Fitting a minibinder to a charged and greasy site on a phage protein

The chemical problem at this site was that hydrophobic side chains sat right among charged ones. A binder had to cover methionine, leucine and phenylalanine while also accommodating nearby lysines, arginines and acids. The target was a phage protein, or possibly one domain of it, and the starting design was a helical minibinder of 71 residues.

Target sequence: MAGKKTETSEATEETKAVAVATGGGGAVATTEVPDFMDLGSYDGAGFEGADAESYAIPFIQVLQKMSPQVDEDDPKYIEGAKAGMFLNTVTGKVYDGKTGLLIIPAAYRREFIRWAGREAEGGFKGAISVEDFKEMMKDPTKVKEVEGRLYAPNEDGSVSDKKSDYFADTRGHYVIVIDPDTGDFGQALISLSSSQIKASKKLMTALSQKKVQTPQGLRTPPTFANLVRMTTVGMSNDKGSWSGVQFELEGLVKNPDHFKAAADLYKSFVGGEVKVDYSKQEQPRSDAGGVGDATEAEEF

Starting binder: MTVEELKQIFKQMFLPQRNMTEDEVDELVDLAVDYVRTGSAESRRKLRIAVILYDIDSDELRYMLKGAREL

The predicted pose of the binder on its target:
């Protein structure tokens, strides 16, 4: 029974979720490490007590025209950041949206995120499972729908579009991201809501329909067998314009370290071990194009 | 046609393609029928929220409402 794993020669890859400071291979310009550091003697030192709960998974977000990171007058401004680029919220690194990022989808979760109203204080107020949200919507004092949008009504039953708490149907994609500059890879969360839900559904459909030929016939592989390119593209409708995501399947993962990282992320996700700091998730600012298609049916 | 026949149509349509249970499909169809029969503000509210929850597109909803009207 082969099943012979080739993991023996990769003993150097047991770094935690923390990004590796040095790249591998001869392509990376050697960082001048002071002689006194003797990095070989301290391999992995300082991380012995850390586990998945010690590190929150970073978000990859799409920068928009109104994102604070593209506004040079904002304290959060990042030089060179423009609408349509990707941002890693932990490292602050930005990436070109046209060339995009290679990702490996490892897990998926749909949640309803409760946000303070856009003109109110408070930001993130909770992540609600689909199951719990279904129960909440039975009570009209907890959830009210207005023009395809979901609100927590005020005590008098009214809804203020700008001040009432609202619920964002949010599609969370847990992925391995491959850094195009260094080749390093790590875990990330891509949260898609509103106008981006269509892209999320298209990705999940494409993954579910992917077939690979085996001796037993055509089979759909796990999501983390797939290498996916994520790009941004300008989108618009009568209510405005924004940068949207696109996904294109680029075949099967060929690097076994990438596959293992994605499979491990899947296992951590199933085990409930992935920590998400929702305060790092960008609050949706625009609903252009993102409301449910069916709520516009005239017969309704 | 009967309500049970309508429910079977939508089970055949939704169960292979969606992460929905038979009970959830039954509930969705019941909401559509209630909306068609009563037209009340409450029946409309319940249906609109369910449409969002289950990701029902406008073509699917029109087909369901058409079926409910023909009961």
């Amino acid at each position: 029974m082969a099943g012979k794993k080739t993991e023996t020669s990769e003993a150097t890859e047991e770094t935690k979720a923390v990004a590796v400071a040095t790249g591998g291979g001869g392509a990376v310009a050697t960082t001048e490490v002071p002689d006194f550091m003797d990095l070989g003697s301290y391999d992995g030192a300082g991380f012995e007590g850390a586990d998945a709960e010690s590190y929150a998974i970073p978000f990859i977000q799409v920068l928009q025209k109104m994102s604070p990171q593209v506004d040079e007058d904002d304290p959060k401004y990042i030089e060179g950041a423009k609408a349509g680029m990707f941002l890693n919220t932990v490292t602050g690194k930005v990436y070109d949206g046209k060339t995009g990022l290679l990702i490996i989808p490892a897990a998926y979760r749909r949640e309803f995120i409760r946000w303070a109203g856009r003109e109110a204080e408070g930001g993130f107020k909770g992540a609600i499972s689909v199951e719990d949200f279904k129960e909440m919507m039975k009570d009209p004092t907890k959830v009210k729908e207005v023009e395809g949008r979901l609100y927590a009504p005020n005590e008098d039953g009214s809804v203020s579009d700008k001040k009432s708490d609202y619920f964002a149907d949010t599609r969370g994609h847990y992925v391995i991201v491959i850094d195009p500059d260094t080749g390093d890879f790590g875990q990330a969360l891509i949260s898609l809501s509103s106008s981006q839900i269509k892209a999320s559904k298209k990705l999940m459909t494409a993954l579910s329909q992917k077939k690979v030929q085996t001796p037993q016939g055509l089979r759909t592989p796990p999501t983390f067998a797939n290498l996916v390119r994520m790009t941004t593209v300008g989108m618009s409708n009568d209510k405005g314009s924004w940068s949207g995501v696109q996904f294109e399947l680029e075949g099967l993962v060929k690097n076994p370290d990438h596959f293992k990282a994605a499979a491990d992320l899947y296992k951590s996700f199933v085990g409930g071990e992935v920590k998400v700091d929702y305060s790092k998730q960008e609050q949706p600012r625009s609903d252009a194009g993102g409301v449910g298609d069916a709520t516009e049916a005239e017969e309704f | 046609m009967t309500v049970e026949e309508l429910k079977q149509i939508f089970k055949q349509m939704f169960l292979p393609q969606r992460n929905m249970t038979e009970d959830e499909v039954d509930e969705l169809v019941d909401l559509a029928v209630d909306y068609v029969r009563t037209g009340s503000a409450e029946s409309r509210r319940k249906l609109r929220i369910a449409v969002i929850l289950y990701d029902i597109d406008s073509d699917e909803l029109r087909y369901m409402l058409k079926g409910a009207r023909e009961l």

Nobody measured binding here; all structures and outcomes were computed predictions.

In the starting model, the binder's third helix lay against target Met137, Glu145 and Leu150, with its end hydrogen bonded to Arg110. Several binder helices gathered around the target's terminal Phe300. Each mutant carried one swap and was compared with the running best, initially the starting design.

L61I changed a leucine in the binder's fourth helix that touched target Ala294 and Phe300. The prediction was that it might make the binder more potent, and it became the running best. Ile61 kept the same partners, while binder Arg48 gained a hydrogen bond to the Phe300 backbone, Arg62 reached target Glu299 and Leu65 met Phe300. The differently branched side chain may have helped the target's tail settle against the helix.

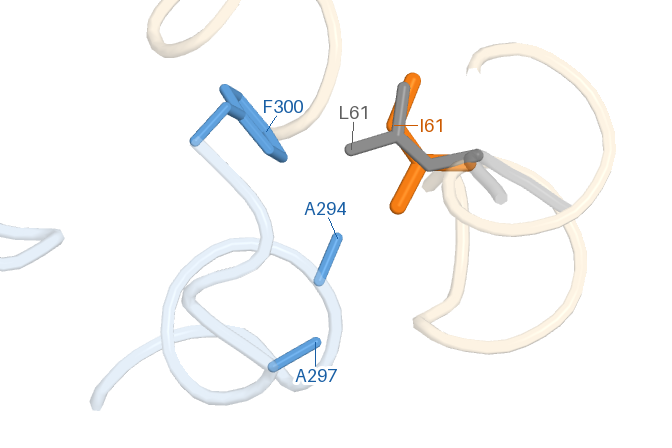
L61I with target Ala294, Ala297 and Phe300, showing the old side chain in gray, the new one in orange and target residues in blue. Only one of the repeated predictions is pictured each time, with dashes for its possible hydrogen bonds; the text counts only contacts that most of the models share.

I49M replaced a third-helix isoleucine resting against target Met137 and Glu145. This swap was predicted to strengthen binding and was carried forward. Met49 retained those neighbors and reached Val143 and Lys144, while binder Ile52 exchanged contact with target Gly148 for Met137. Methionine's flexible chain may have fitted this surface more easily, although the added contacts were not necessarily the cause.

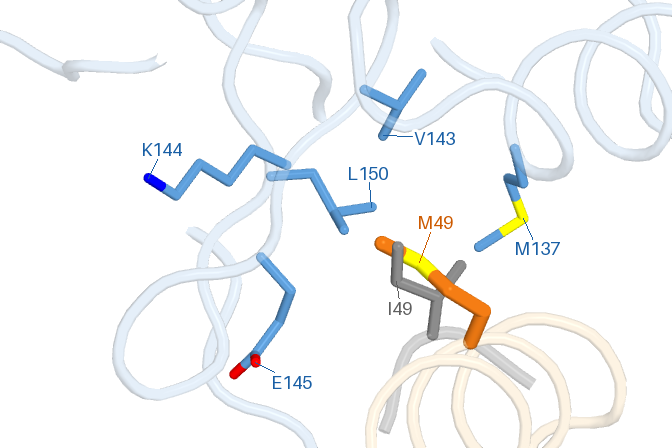
I49M with target Met137, Val143, Lys144, Glu145 and Leu150.

D57F put an aromatic ring in the loop after the binder's third helix, where Asp57 sat near the like charge of target Asp293. Adding it was expected to make binding weaker. Phe57 leaned against target Lys201, and binder Val51 lost touch with Ala294. Any relief from repulsion was apparently outweighed, perhaps because a bulky hydrophobe suited these charged surroundings poorly.

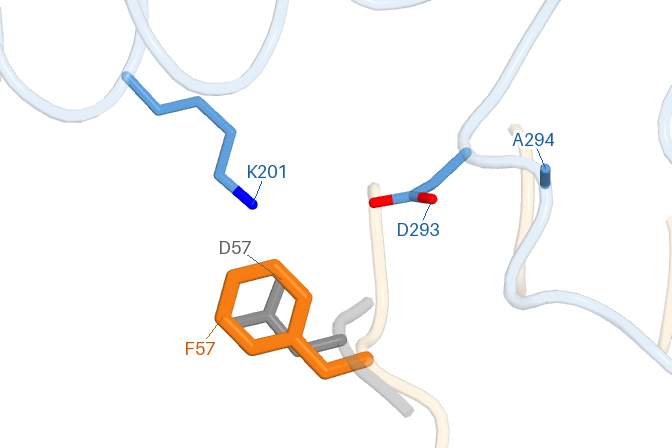
D57F with target Lys201, Asp293 and Ala294.

I52S shortened a third-helix residue whose side chain met target Met137, Leu150 and Thr295 and whose backbone hydrogen bonded to Arg110. There was reason to expect much weaker binding. The mutant could not be placed reliably on the target, so there were no new contacts to interpret. A small polar serine probably could not replace the hydrophobic bulk of isoleucine.

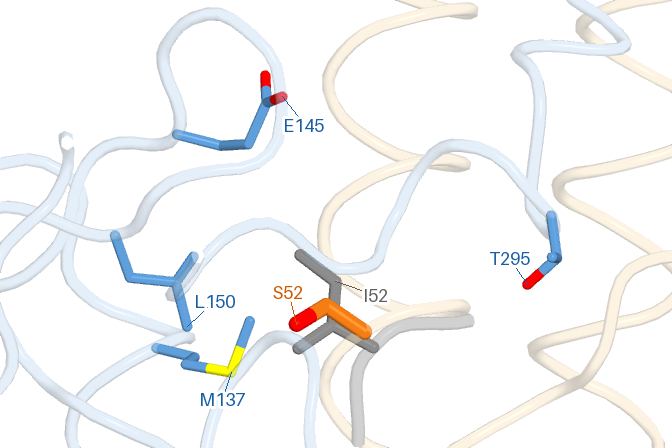
I52S with target Met137, Glu145, Leu150 and Thr295.

I52P replaced the same isoleucine, with its side-chain contacts and backbone bond, by proline. The model suggested a far less potent binder. The bond to target Arg110 survived, but the side-chain contacts disappeared. Binder Glu27 also lost its salt bridge to Lys134, and Arg45 let go of Met137 and Pro140. Proline likely filled the space poorly and may have strained the helix too.

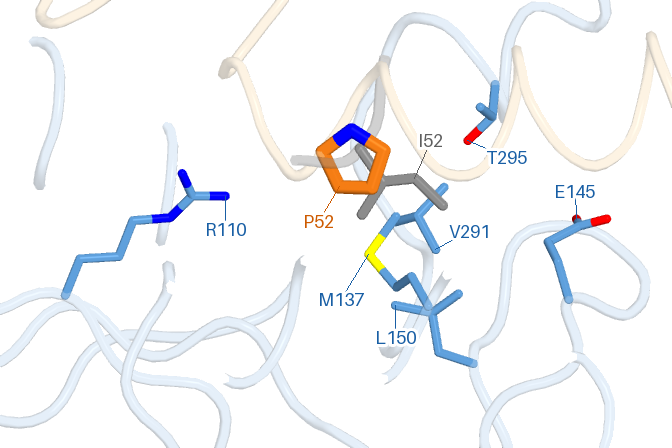
I52P with target Arg110, Met137, Glu145, Leu150, Val291 and Thr295.

D57E lengthened the binder's loop aspartate near target Asp293 while preserving its charge. Predicted binding stayed about as it was, and the swap was not kept. Glu57 formed a salt bridge with target Lys201, but binder Asp55 lost its backbone hydrogen bond to that lysine. The gain and loss may have cancelled, and an acid seemed more at home here than phenylalanine.

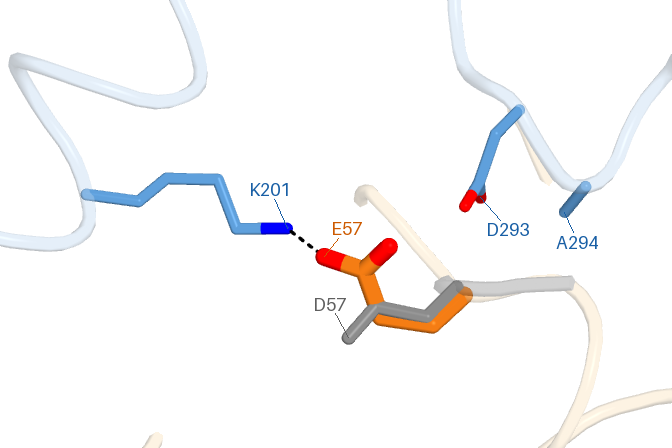
D57E with target Lys201, Asp293 and Ala294.

M49H placed a polar ring where the binder's methionine ran along target Met137, Val143, Lys144 and Glu145. In the model, adding it made binding weaker. His49 touched only Met137 and hydrogen bonded to its backbone, while binder Arg45 lost its own bond to that backbone. Binder Ile52 and Val51 also lost contact with Met137 and Ala294, respectively. Histidine may have displaced an existing interaction while fitting the nonpolar surface less well.

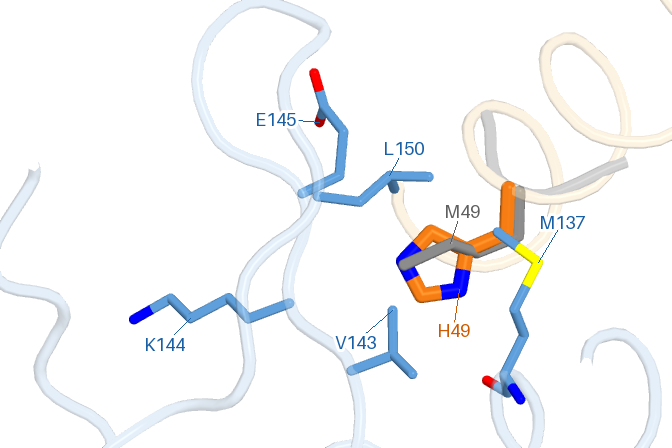
M49H with target Met137, Val143, Lys144, Glu145 and Leu150.

E24Q neutralized a glutamate in the binder's second helix that by then only grazed target Lys134. The expectation came out in favor of weaker binding. Gln24 had no persistent partner, and binder Val51 again lost Ala294. Since glutamine is nearly the same shape, the negative charge probably mattered, as attraction to a lysine can act without close contact.

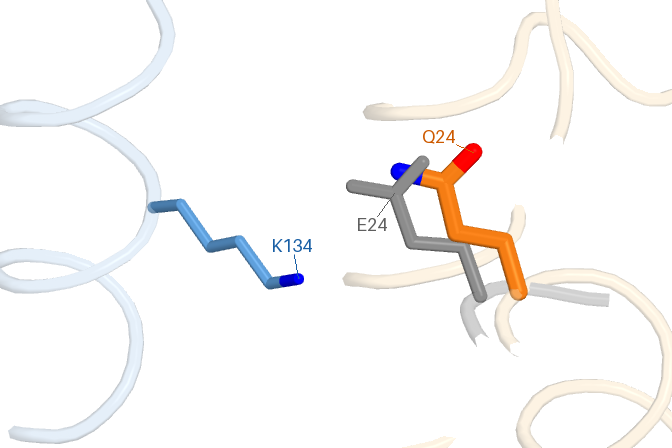
E24Q with target Lys134.

R48G removed a third-helix arginine that lay against target Glu145, Thr295 and Phe300, forming a salt bridge with Glu145 and a hydrogen bond to the Phe300 backbone. The binder was predicted to become less potent. Gly48 only brushed Glu145 and Phe300. Binder Ile52 regained Gly148, but Glu27, Arg44 and Arg45 lost polar links to Lys134, Phe300 and Met137, respectively. Lost charge, lost bulk and glycine's poor helix propensity could all have contributed.

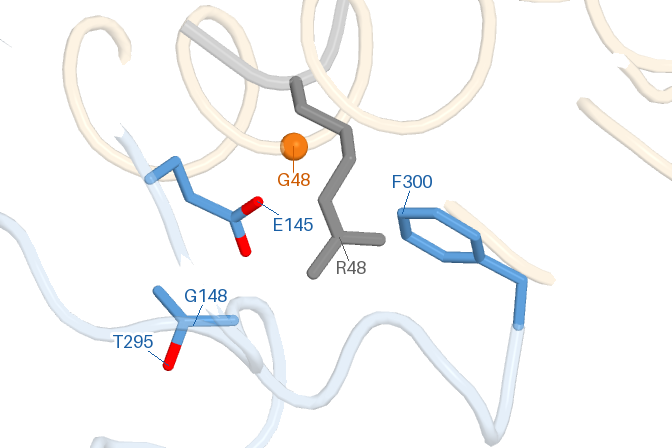
R48G with target Glu145, Gly148, Thr295 and Phe300.

I52V trimmed one carbon from the binder isoleucine that touched target Met137, Leu150 and Thr295. The swap weakened predicted binding, though less severely than serine or proline. Val52 kept only the backbone bond to Arg110, and binder Arg18 moved away from Lys201. Valine had suitable chemistry but apparently too little reach.

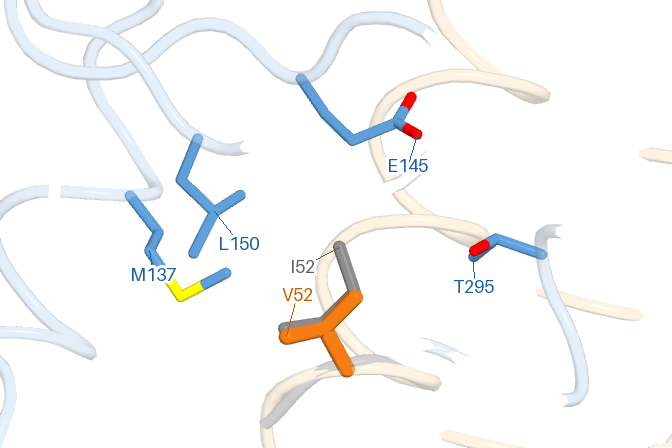
I52V with target Met137, Glu145, Leu150 and Thr295.

S58A removed a hydroxyl from the binder's fourth helix, where Ser58 contacted target Asp293 and hydrogen bonded to it through both backbone and side chain. Adding this swap was expected to leave binding about the same, so the running best stayed. Ala58 touched Ala294 instead, while binder Val51 lost Ala294 and Ile52 lost Met137. The serine's hydrogen bonds may have been worth little because water could replace them.

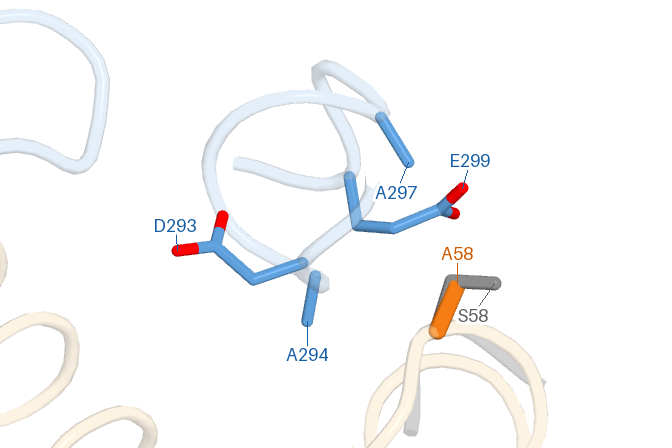
S58A with target Asp293, Ala294, Ala297 and Glu299.

M49P put proline in the binder's third helix in place of the methionine spanning target Met137, Val143, Lys144 and Glu145. The calculation gave reason to expect neither stronger nor weaker binding, and the swap was not adopted. Pro49 touched only Glu145. Binder Ile52 traded Met137 for Gly148, Leu53 gained Phe112, and Arg45 lost Met137 and Pro140. Repacking may have compensated, but the contacts did not really explain why a usual helix breaker was tolerated. Methionine's long reach was evidently not essential.

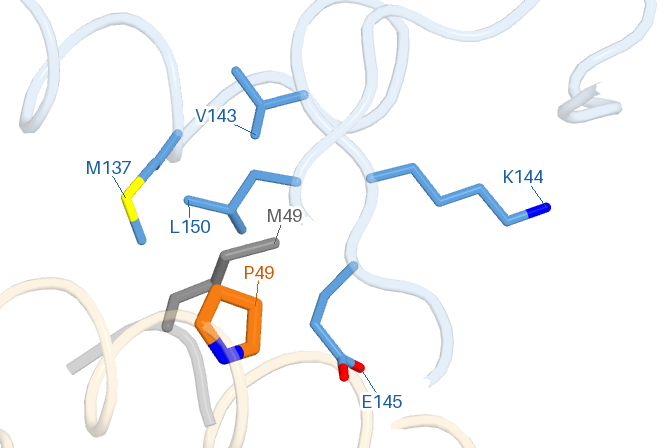
M49P with target Met137, Val143, Lys144, Glu145 and Leu150.

E24L made the binder's glutamate at the fringe of target Lys134 hydrophobic. It was predicted to render the binder far less potent. Leu24 found no lasting partner, and nothing else changed in the contacts to account for so large a drop. As with glutamine, losing the charge was a plausible cause, perhaps compounded by leaving a greasy side chain exposed.

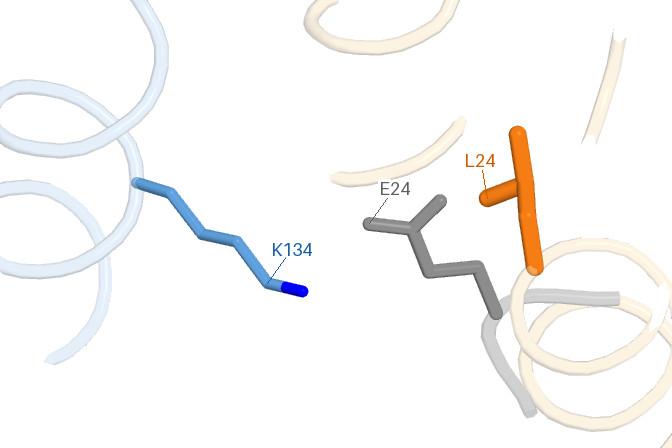
E24L with target Lys134.

R18K exchanged one positive residue for another in a binder loop, where Arg18 sat close to the like charge of target Lys201. This swap strengthened binding in the prediction and became the running best. Lys18 made no consistent target contact, and the binder shifted position. Binder Arg45 left Met137 and Pro140 to hydrogen bond with the Glu145 backbone, and Glu27 lost its bridge to Lys134. Reduced repulsion may have helped, but the shift made the cause hard to pin down.

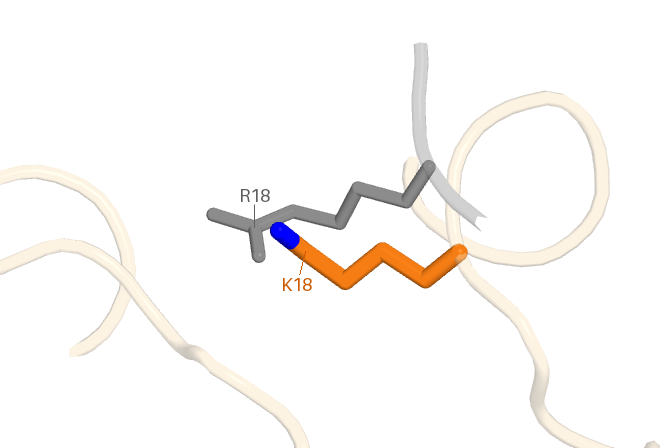
R18K, with no target residue near enough to be drawn.

R45S shortened the binder's third-helix arginine that now hydrogen bonded to the backbone of target Glu145. Adding it was predicted to make binding tighter, and it was kept. Ser45 also hydrogen bonded to Glu145, with no contact changes elsewhere. A short side chain may have served the same partner without the cost of immobilizing a long, flexible one.

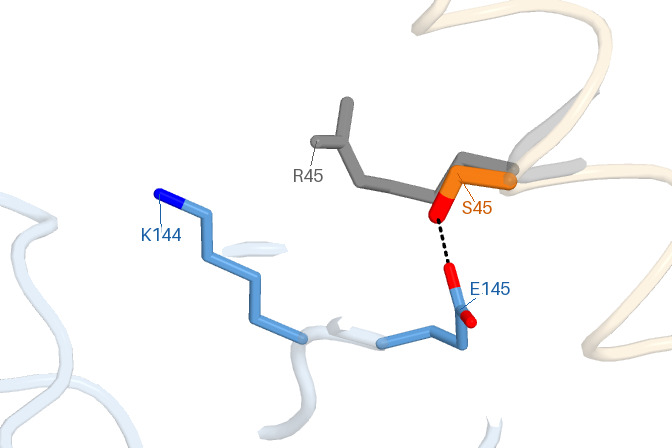
R45S with target Lys144 and Glu145.

L53F enlarged a leucine at the end of the binder's third helix that touched target Lys134 and Met137 and bonded through its backbone to Arg110. There was reason to expect weaker binding. Phe53 kept those interactions and added Phe112, Val130 and Phe133, but binder Ile52 lost Phe112. The ring may have crowded its neighbor, so that touching more of the target did not mean fitting it better.

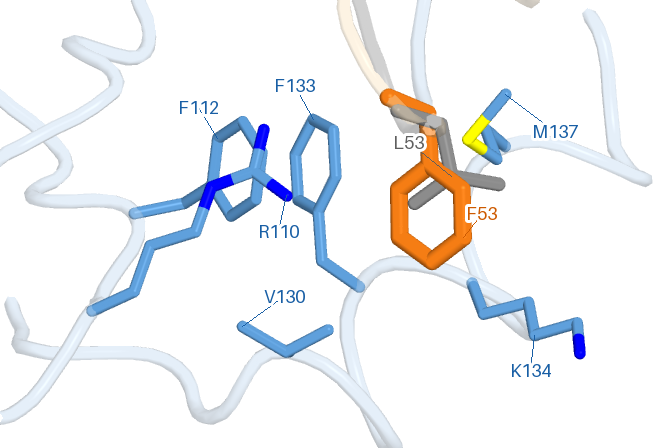
L53F with target Arg110, Phe112, Val130, Phe133, Lys134 and Met137.

The best design overall combined L61I, I49M, R18K and R45S. Its predicted binding was far better than that of the start, and its interface was modelled with confidence.

Final binder: MTVEELKQIFKQMFLPQKNMTEDEVDELVDLAVDYVRTGSAESRSKLRMAVILYDIDSDEIRYMLKGAREL

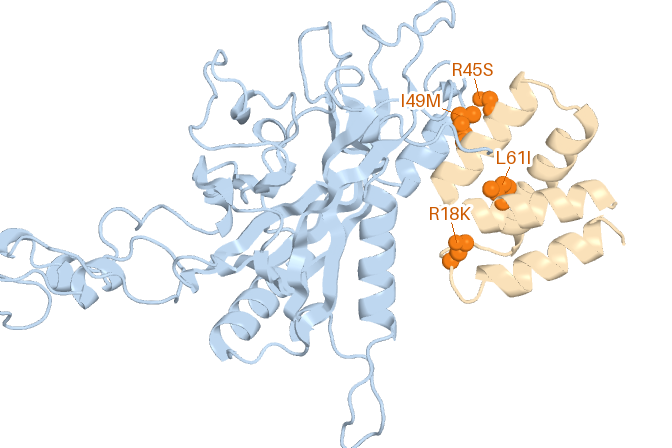
The final complex, with the target in pale blue, the binder in pale orange and side chains that differ from the start as orange spheres.

The predictions favored a hydrophobic center of well-matched size. Binder position 52 needed isoleucine, finally seated against target Phe112 and Leu150, and position 53 preferred leucine over phenylalanine against Lys134 and Met137. Both backbones bonded to target Arg110. Methionine suited position 49, although proline did about as well. Target Phe300 was surrounded by binder Tyr35, Arg44, Leu47, Arg48, Val51, Ile61 and Leu65, with isoleucine preferred over leucine at 61.

Around that center, the predictions favored complementary polar groups: binder Glu24 facing target Lys134, Arg48 and a small Ser45 at Glu145, and either acid at 57 near Lys201. Binder Asp55 paired with Arg171 and Lys201, and Arg62 with Glu299, though neither was varied. Lysine was preferred over arginine at 18, and position 58 accepted serine or alanine. The swaps to avoid were those that shrank Ile52, neutralized Glu24, stripped away Arg48, or put histidine at 49 or phenylalanine at 53 or 57.